# Recognition of a DUF3813 family protein by an antibody Fv

The target, a DUF3813 family protein from Bacillaceae: MSNQLLQEARTAVELAEQMTQHAVTPEEMQAAQIQVEKARNNLLSAFANSTTAQKEQLEEIQQSLNQIDNEYQ

The starting Fv: VH: EVQLVESGGGLVQPGGSLRLSCAASGFNVKYSLMHWVRQAPGKGLEWVAYIKPRGNLKDYADSVKGRFTISADTSKNTAYLQMNSLRAEDTAVYYCARFVFLPTDNQLELKSYWGQGTLVTVSS VL: DIQMTQSPSSLSASVGDRVTITCRASQDINKFLAWYQQKPGKAPKLLIYSASTLQSGVPSRFSGSGSGTDFTLTISSLQPEDFATYYCQQNYSATLTFGQGTKVEIK

The two are predicted to dock like this:
């Protein structure tokens, strides 16, 4: 269970990426942004409870989330 | 500052082909929903096509489907409209446009960005 | 495709008049309706989005209303700079469509 928060953050960011990638209507974009915020919160929790080794993986996941934010510029 | 600059318009005979370019700056085309909208002389606005490069999503108005192809080169931050089998009714100013829906606390804000347009004339 | 029917096609009005332009969608588009102003030789300018929300920098004499299928743009007191053509646009779907336009002339 020590990796549960890490896996939850990874899954949430992957879902956010998928939803953002396919969003072309206003309602789809709103749903994708809600998922981005959930992923951001999951990532914060995972960082707060992480080992040094987990922090490297979490930084990669954080970079993926940052790229999703480019679609809202 | 967001800028969209169309180019590639000109005079072409019916049945001919032409490729329009939309060079973008101030944002990344890869992650954007990009549109072409045209306006025939003295007529209204007509949506033509969109592309979202990240998801490889695209669609076309029925009036151009099968004849026009929208694409993007993300390394050049540029969208394209390949127009084949051109007809007189395709004569128009072609605008590149970006419509961005930004979530707010209580609704989606729309931002609308347009280029200056490029004229395509299809005539014998 | 979602069809947008705009009326009237043109109108003439005096400075100070109240002007109303209507737009009807062929299906329910909720509130996903925008209004644009276009002056000759220029790209369209966004006035109103989400049916009734005024874009920043647009004068308060412009207002929008409606939801579902019937929408209106109102100019409460027409000014000389309001001579232009106005378009509604549905953005409920990504395959956007515009009304055919309403040309407003000042007399």
């Amino acid at each position: 269970m020590s990796n549960q928060l890490l896996q939850e953050a990874r899954t949430a960011v992957e879902l956010a990426e998928q939803m953002t990638q396919h969003a072309v209507t206003p309602e789809e974009m709103q749903a994708a942004q809600i998922q981005v915020e959930k992923a951001r919160n999951n990532l914060l929790s995972a960082f707060a409870n992480s080992t040094t080794a987990q922090k490297e993986q979490l930084e990669e996941i954080q970079q993926s989330l940052n790229q999703i934010d480019n679609e809202y510029q | 500052e967001v800028q969209l600059v169309e180019s590639g318009g000109g005079l072409v005979q019916p049945g001919g082909s032409l490729r329009l370019s939309c060079a973008a700056s101030g944002f990344n085309v890869k992650y954007s929903l990009m549109h072409w909208v045209r306006q025939a002389p003295g007529k209204g606005l007509e949506w033509v096509a969109y592309i979202k490069p990240r998801g490889n999503l695209k669609d076309y108005a029925d009036s151009v489907k099968g004849r026009f192809t929208i694409s993007a080169d993300t390394s050049k931050n540029t969208a394209y409209l390949q127009m084949n089998s051109l007809r007189a009714e395709d004569t128009a100013v072609y605008y590149c446009a970006r419509f961005v829906f930004l979530p707010t606390d209580n609704q989606l804000e729309l931002k609308s960005y347009w280029g200056q347009g490029t004229l395509v004339t299809v005539s014998s | 495709d979602i069809q947008m029917t705009q009326s009237p096609s043109s109108l003439s009005a005096s400075v100070g008049d109240r002007v109303t332009i209507t737009c009807r969608a062929s299906q329910d588009i909720n509130k996903f309706l925008a209004w644009y102003q276009q002056k000759p030789g220029k790209a369209p300018k966004l006035l109103i989005y989400s049916a009734s929300t005024l874009q920043s920098g647009v004068p308060s004499r412009f207002s929008g209303s409606g939801s579902g299928t019937d929408f209106t743009l109102t100019i409460s007191s027409l000014q000389p700079e309001d001579f232009a053509t106005y378009y509604c646009q549905q953005n409920y779907s990504a395959t956007l469509t515009f009304g055919q336009g309403t040309k407003v002339e000042i007399k």

The site centered on a short target loop, A23 to T25, and its flanking helices, which presented T20, Q21 and H22 on one side and P26, E27, M29, Q30 and Q33 on the other. Residues near the C-terminus, notably E71, Y72 and Q73, completed it. Target residues are written without a prefix, while H: and L: mark the antibody's heavy and light chains, each numbered sequentially. All structures and outcomes here were predicted by computation, and none was tested experimentally.

## 1. L:N30→K and L:Y92→S

The first candidate combined L:N30→K in CDR-L1 with L:Y92→S in CDR-L3. In the starting design, the asparagine only grazed E27 and the tyrosine only grazed T25. The pair brought a predicted gain and became the current lead. L:K30 formed a salt bridge with E27, while L:S92 remained marginal. Charge pairing was the likely benefit, although neither substitution was tested alone.

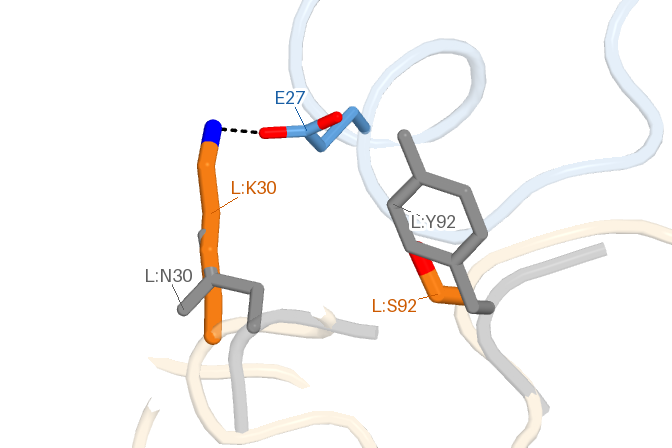
L:Y92→S and L:N30→K with E27, showing old side chains in gray, new ones in orange and target residues in blue. Dashes in these pictures mark polar contacts in a single prediction; the text follows the consensus of the predictions, so the two can differ.

## 2. H:L57→I

In CDR-H2, H:L57→I moved the branch point of a side chain resting on H22. The ranking was essentially unchanged, and leucine was retained. Isoleucine reached V24 as well as H22, and H:R54 settled against E71, but the extra contact brought no evident advantage.

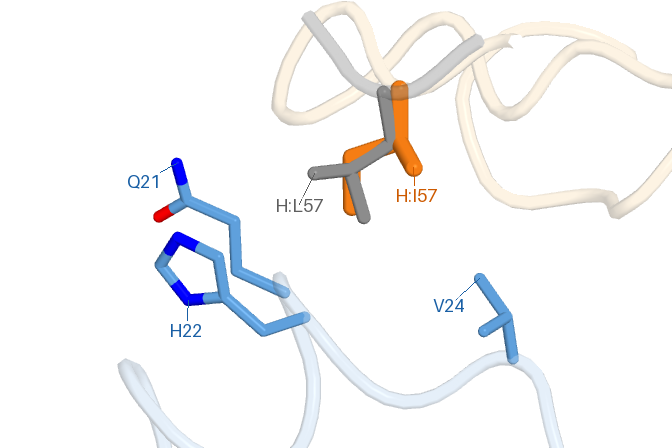
H:L57→I beside Q21, H22 and V24.

## 3. H:P53→L, H:F101→Y and L:F32→W

H:P53→L altered a CDR-H2 residue with no lasting target contact. With it came H:F101→Y in CDR-H3, over P26 and M29, and L:F32→W in CDR-L1, over P26 and E27. The candidate ranked better, and all three substitutions were carried forward. H:L53 stayed off the target, H:Y101 kept the same partners, and L:W32 extended to Q30. The broader indole ring may have helped, but its share could not be separated.

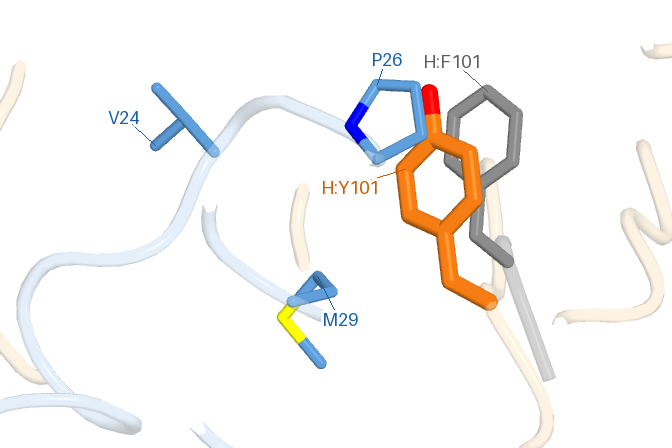
H:F101→Y with V24, P26 and M29.

## 4. H:L33→I, H:Y50→Q and L:A94→V

The substitutions H:L33→I, H:Y50→Q and L:A94→V changed side chains that converged on V24 from CDR-H1, CDR-H2 and CDR-L3. A large predicted loss followed, and the antibody could not be placed reliably. Adding β-branched residues while removing an aromatic wall may have distorted the nonpolar pocket around the target valine.

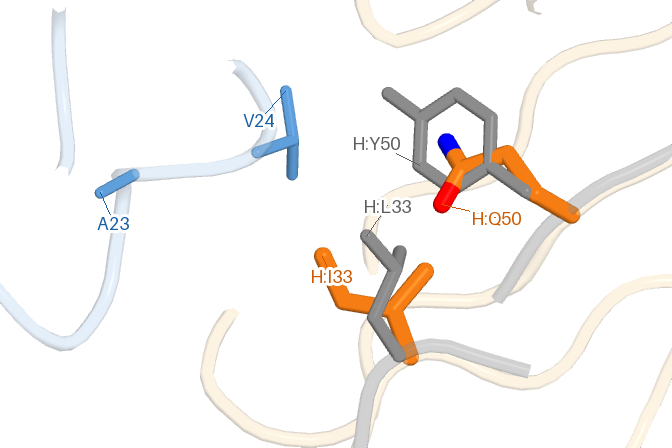
H:L33→I and H:Y50→Q near A23 and V24, overlaid on the current lead's pose.

## 5. H:L33→T, H:K52→Y and L:A94→I

H:L33→T and L:A94→I again changed neighbors of V24, this time alongside H:K52→Y. That CDR-H2 lysine had touched V24, hydrogen-bonded to the backbone of T20 and A23, and formed a salt bridge with E71. The combination was computed to be highly unfavorable and gave no dependable binding geometry. Tyrosine could hardly reproduce the bonding of an ammonium group, though the altered pocket may also have contributed.

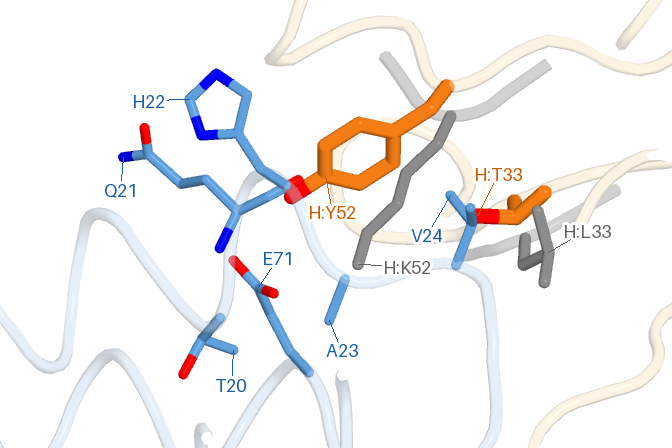
H:K52→Y and H:L33→T on the current lead's pose, with T20 through V24 and E71.

## 6. H:Y50→V and H:V100→A

H:Y50→V shortened a side chain lying against V24, and H:V100→A trimmed a CDR-H3 residue that brushed Y72. The modelled interface deteriorated. Neither new residue held a target contact, H:L57 slipped from H22 to V24, and L:N91 left P26, although L:W32 gained a hydrogen bond to E27. The smaller residues probably let the surrounding packing shift.

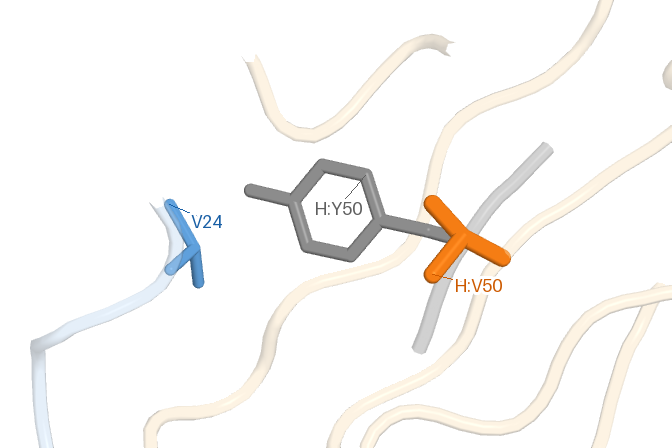
H:Y50→V with V24.

## 7. H:Y50→E

On its own, H:Y50→E put a carboxylate in place of the aromatic ring next to V24. This candidate ranked worse. The glutamate found no stable partner, H:Y101 and H:L108 parted from M29, and L:W32 parted from Q30. As with valine, the likely deficit was a nonpolar surface large enough to reach V24.

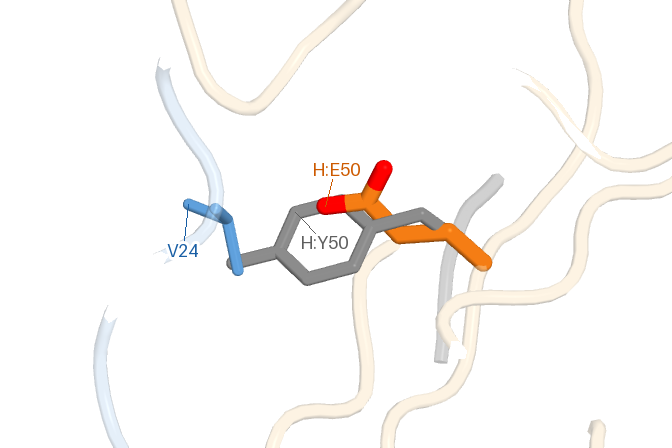
H:Y50→E with V24.

## 8. H:K52→W and H:L57→R

H:K52→W replaced the lysine linking T20, A23 and E71, while H:L57→R introduced a charge where leucine had met H22. The result was a large predicted loss, with no trustworthy model of the complex. A positive charge nearby apparently could not stand in for the lysine, though the arginine may have carried its own cost.

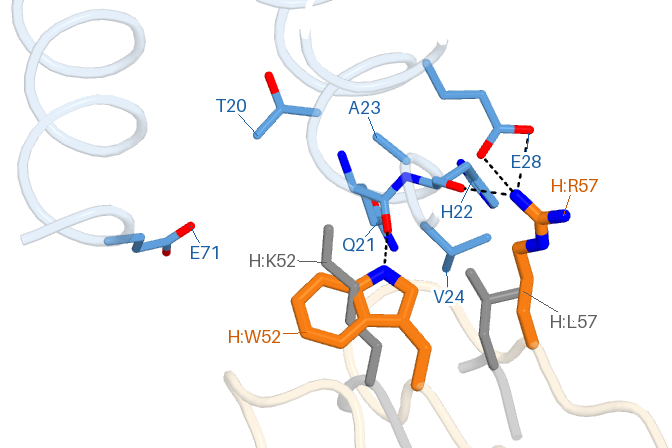
H:K52→W and H:L57→R with T20 through V24, E28 and E71.

## 9. H:Y31→F and H:G55→R

H:Y31→F removed the hydroxyl from a CDR-H1 ring lying on N70 and E71. H:G55→R added a long side chain where CDR-H2 skimmed Q21 and H22. The modelled interface deteriorated sharply. H:F31 moved to Q21 and Y72, and H:R55 met H22 and V24 while forming a salt bridge with E28. Meanwhile, H:L33 and H:Y50 lost V24, and H:K52 lost its bond to T20. The new ion pair seemed a poor exchange for these central contacts.

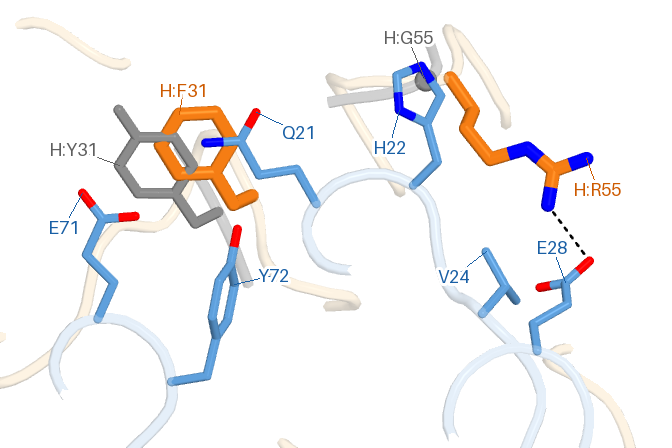
H:Y31→F and H:G55→R with Q21, H22, V24, E28, E71 and Y72, the old binder overlaid on the new pose.

## 10. H:K52→V, H:L108→N and L:K30→M

H:K52→V replaced the backbone-binding lysine, H:L108→N changed a CDR-H3 leucine covering P26, M29 and Q30, and L:K30→M neutralized the partner of E27. Together they ranked far worse, leaving the binding mode unresolved. Each plausibly removed useful chemistry, so none could be singled out.

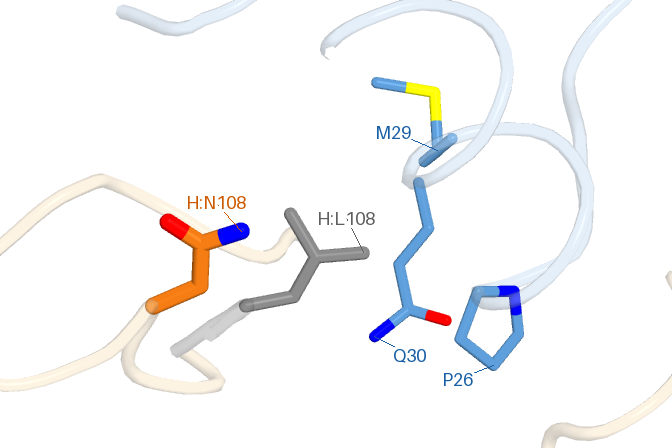
H:L108→N on the current lead's pose, with P26, M29 and Q30.

## 11. H:R98→M

At the base of CDR-H3, H:R98→M exchanged an arginine that hydrogen-bonded to the backbone of Q73. The substitution was computed to be unfavorable. Methionine made no persistent target contact, and its side chain's inability to donate that bond was the simplest explanation.

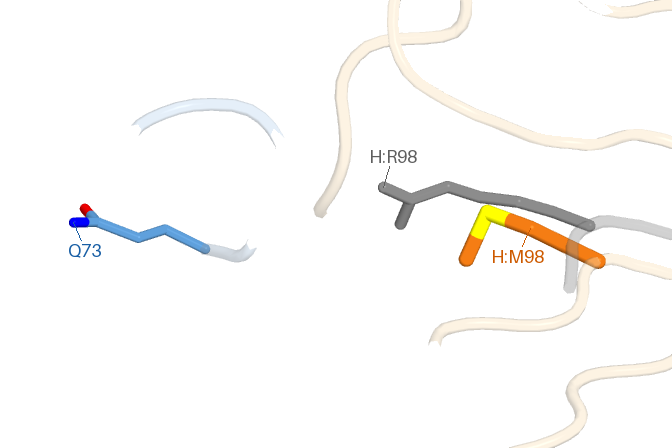
H:R98→M with Q73.

## 12. H:K52→S and H:Y101→F

H:K52→S offered a short hydroxyl group in place of the lysine bound to T20, A23 and E71. H:Y101→F restored the original ring over P26 and M29. The predicted loss was large, and no reliable arrangement emerged. Since phenylalanine had been accommodated earlier, serine's short reach and lack of charge were the likelier cause.

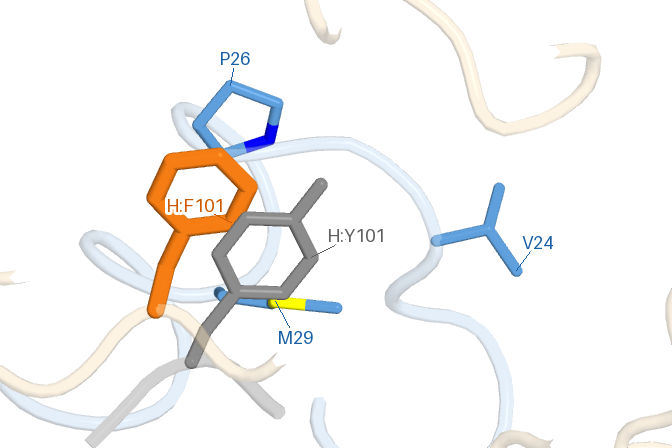
H:Y101→F with V24, P26 and M29.

## 13. H:Y31→F and L:S93→A

H:Y31→F, at the contact with N70 and E71, was now paired with L:S93→A, at a CDR-L3 position just within reach of T25. The pair was computed to be roughly neutral and was not adopted. H:F31 kept E71, and L:A93 stayed peripheral. The hydroxyl thus appeared dispensable, which pointed to H:G55→R as the main problem in candidate 9.

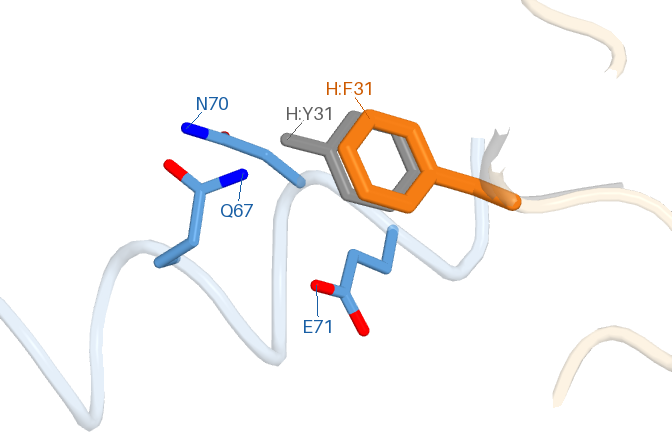
H:Y31→F with Q67, N70 and E71.

## 14. L:W32→K

L:W32→K traded the indole spanning P26, E27 and Q30 for a flexible cation. The candidate ranked far worse. Lysine formed a salt bridge with E27, and H:R54 gained one with E17, but H:P103 lost Q33 and H:L108 lost P26 and M29. The ring probably supported CDR-H3 against this helix in a way that charge pairing could not.

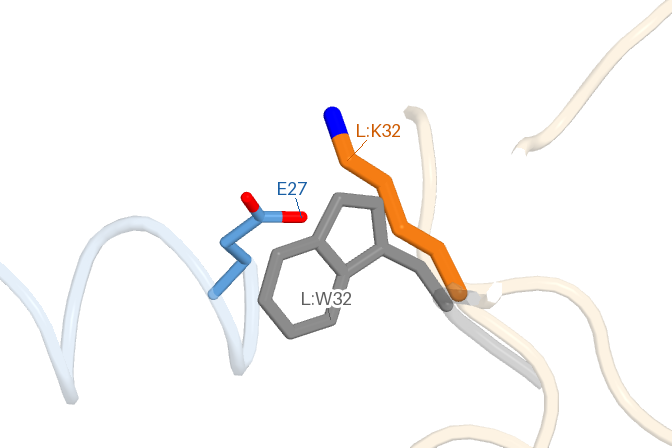
L:W32→K with E27, the old binder overlaid on the new pose.

## 15. H:K52→I, H:P103→E and L:A94→Y

H:K52→I made the partner of T20, A23 and E71 nonpolar. H:P103→E replaced a CDR-H3 proline seated on Q33 and Y72, and L:A94→Y enlarged a neighbor of V24. This set was computed to be strongly unfavorable, with a placement too uncertain to interpret. Lost hydrogen bonds, a looser loop and crowding were all possible causes.

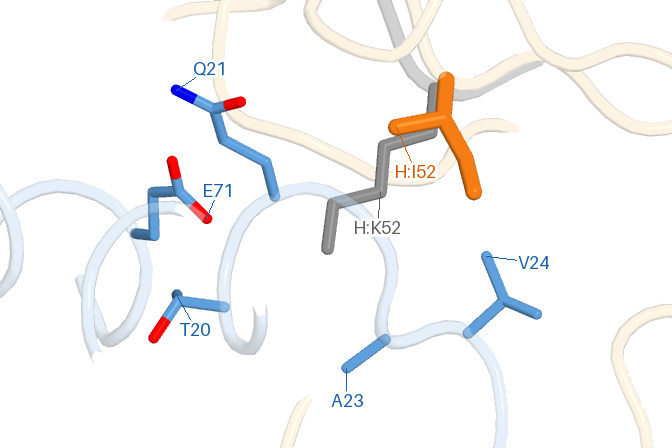
H:K52→I on the current lead's pose, with T20, Q21, A23, V24 and E71.

## 16. H:V100→E

H:V100→E placed an acid in CDR-H3 where valine had made only glancing contact with Y72. The modelled interface improved, and the candidate became the current lead. The glutamate itself held no target contact. Elsewhere, H:G55 formed a backbone-to-backbone hydrogen bond with Q21, H:K52 also met Q21, H:P103 took over M29 from H:Y101, and L:N91 left P26. The benefit was presumably indirect, but the contacts did not reveal how it arose.

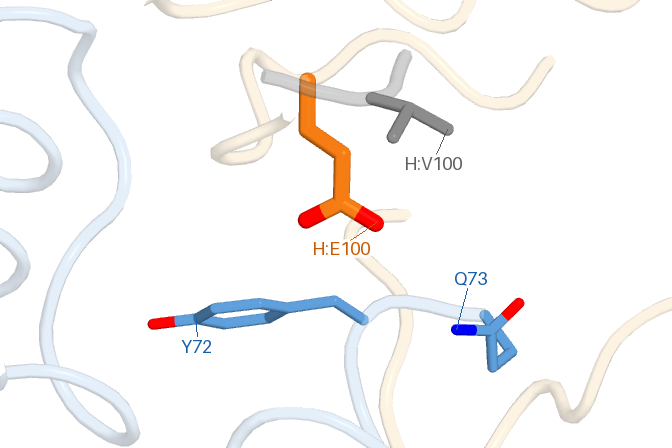
H:V100→E with Y72 and Q73.

## 17. H:F27→N, H:G55→S and H:Y101→F

H:F27→N changed a CDR-H1 residue that grazed Q73, H:G55→S altered the glycine bonded to Q21, and H:Y101→F modified the ring on P26. A large predicted loss resulted. H:N27 lay off the target, H:S55 still bonded to the Q21 backbone, and H:F101 touched P26 and M29. CDR-H1 gained contacts with E17, T20 and Q67, but H:R54 lost its salt bridge with E71 and H:P103 lost M29. The heavy-chain loops may have rearranged, though the responsible substitution remained unidentified.

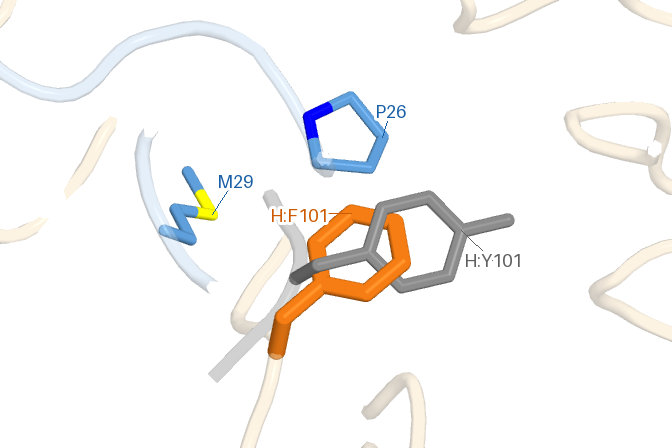
H:Y101→F with P26 and M29.

## The resulting design and the demands of the site

Candidate 16 was the best overall: VH: EVQLVESGGGLVQPGGSLRLSCAASGFNVKYSLMHWVRQAPGKGLEWVAYIKLRGNLKDYADSVKGRFTISADTSKNTAYLQMNSLRAEDTAVYYCARFEYLPTDNQLELKSYWGQGTLVTVSS VL: DIQMTQSPSSLSASVGDRVTITCRASQDIKKWLAWYQQKPGKAPKLLIYSASTLQSGVPSRFSGSGSGTDFTLTISSLQPEDFATYYCQQNSSATLTFGQGTKVEIK

It carried H:P53→L, H:V100→E, H:F101→Y, L:N30→K, L:F32→W and L:Y92→S. It ranked far better than the starting Fv, and its interface was predicted with moderate confidence.

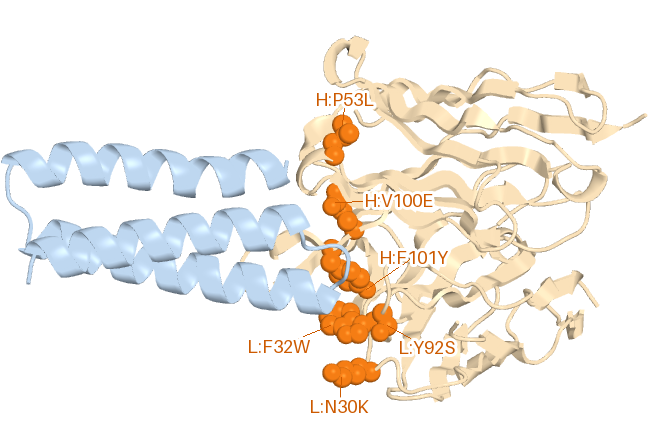
The whole final complex, with the target in pale blue, the binder in pale orange and side chains that differ from the start as orange spheres.

The predictions favored hydrogen-bond donors directed at the target's backbone: lysine at H:52 for T20 and A23, and arginine at H:98 for Q73. Every candidate lacking H:K52 ranked far worse, although each also carried other substitutions. Around V24 they favored a nonpolar enclosure of H:L33, aromatic H:Y50 and small L:A94. The case for H:Y50 and H:R98 came from earlier candidates, as neither was a clear contact in the final model. Nearby, the preferred arrangement kept glycine at H:55 against Q21, leucine or isoleucine at H:57 on H22, and both cationic H:R54 and an aromatic H:31 at E71.

Along the helix from P26 to Q33, the models favored broad packing by L:W32, H:Y101, H:P103 and H:L108, with L:K30 pairing with E27. Glutamate at H:100 was favored without a direct contact. The predictions argued against small or polar replacements for H:Y50, against side chains at H:55 (tested only in combinations), and against gaining a salt bridge at the expense of established packing.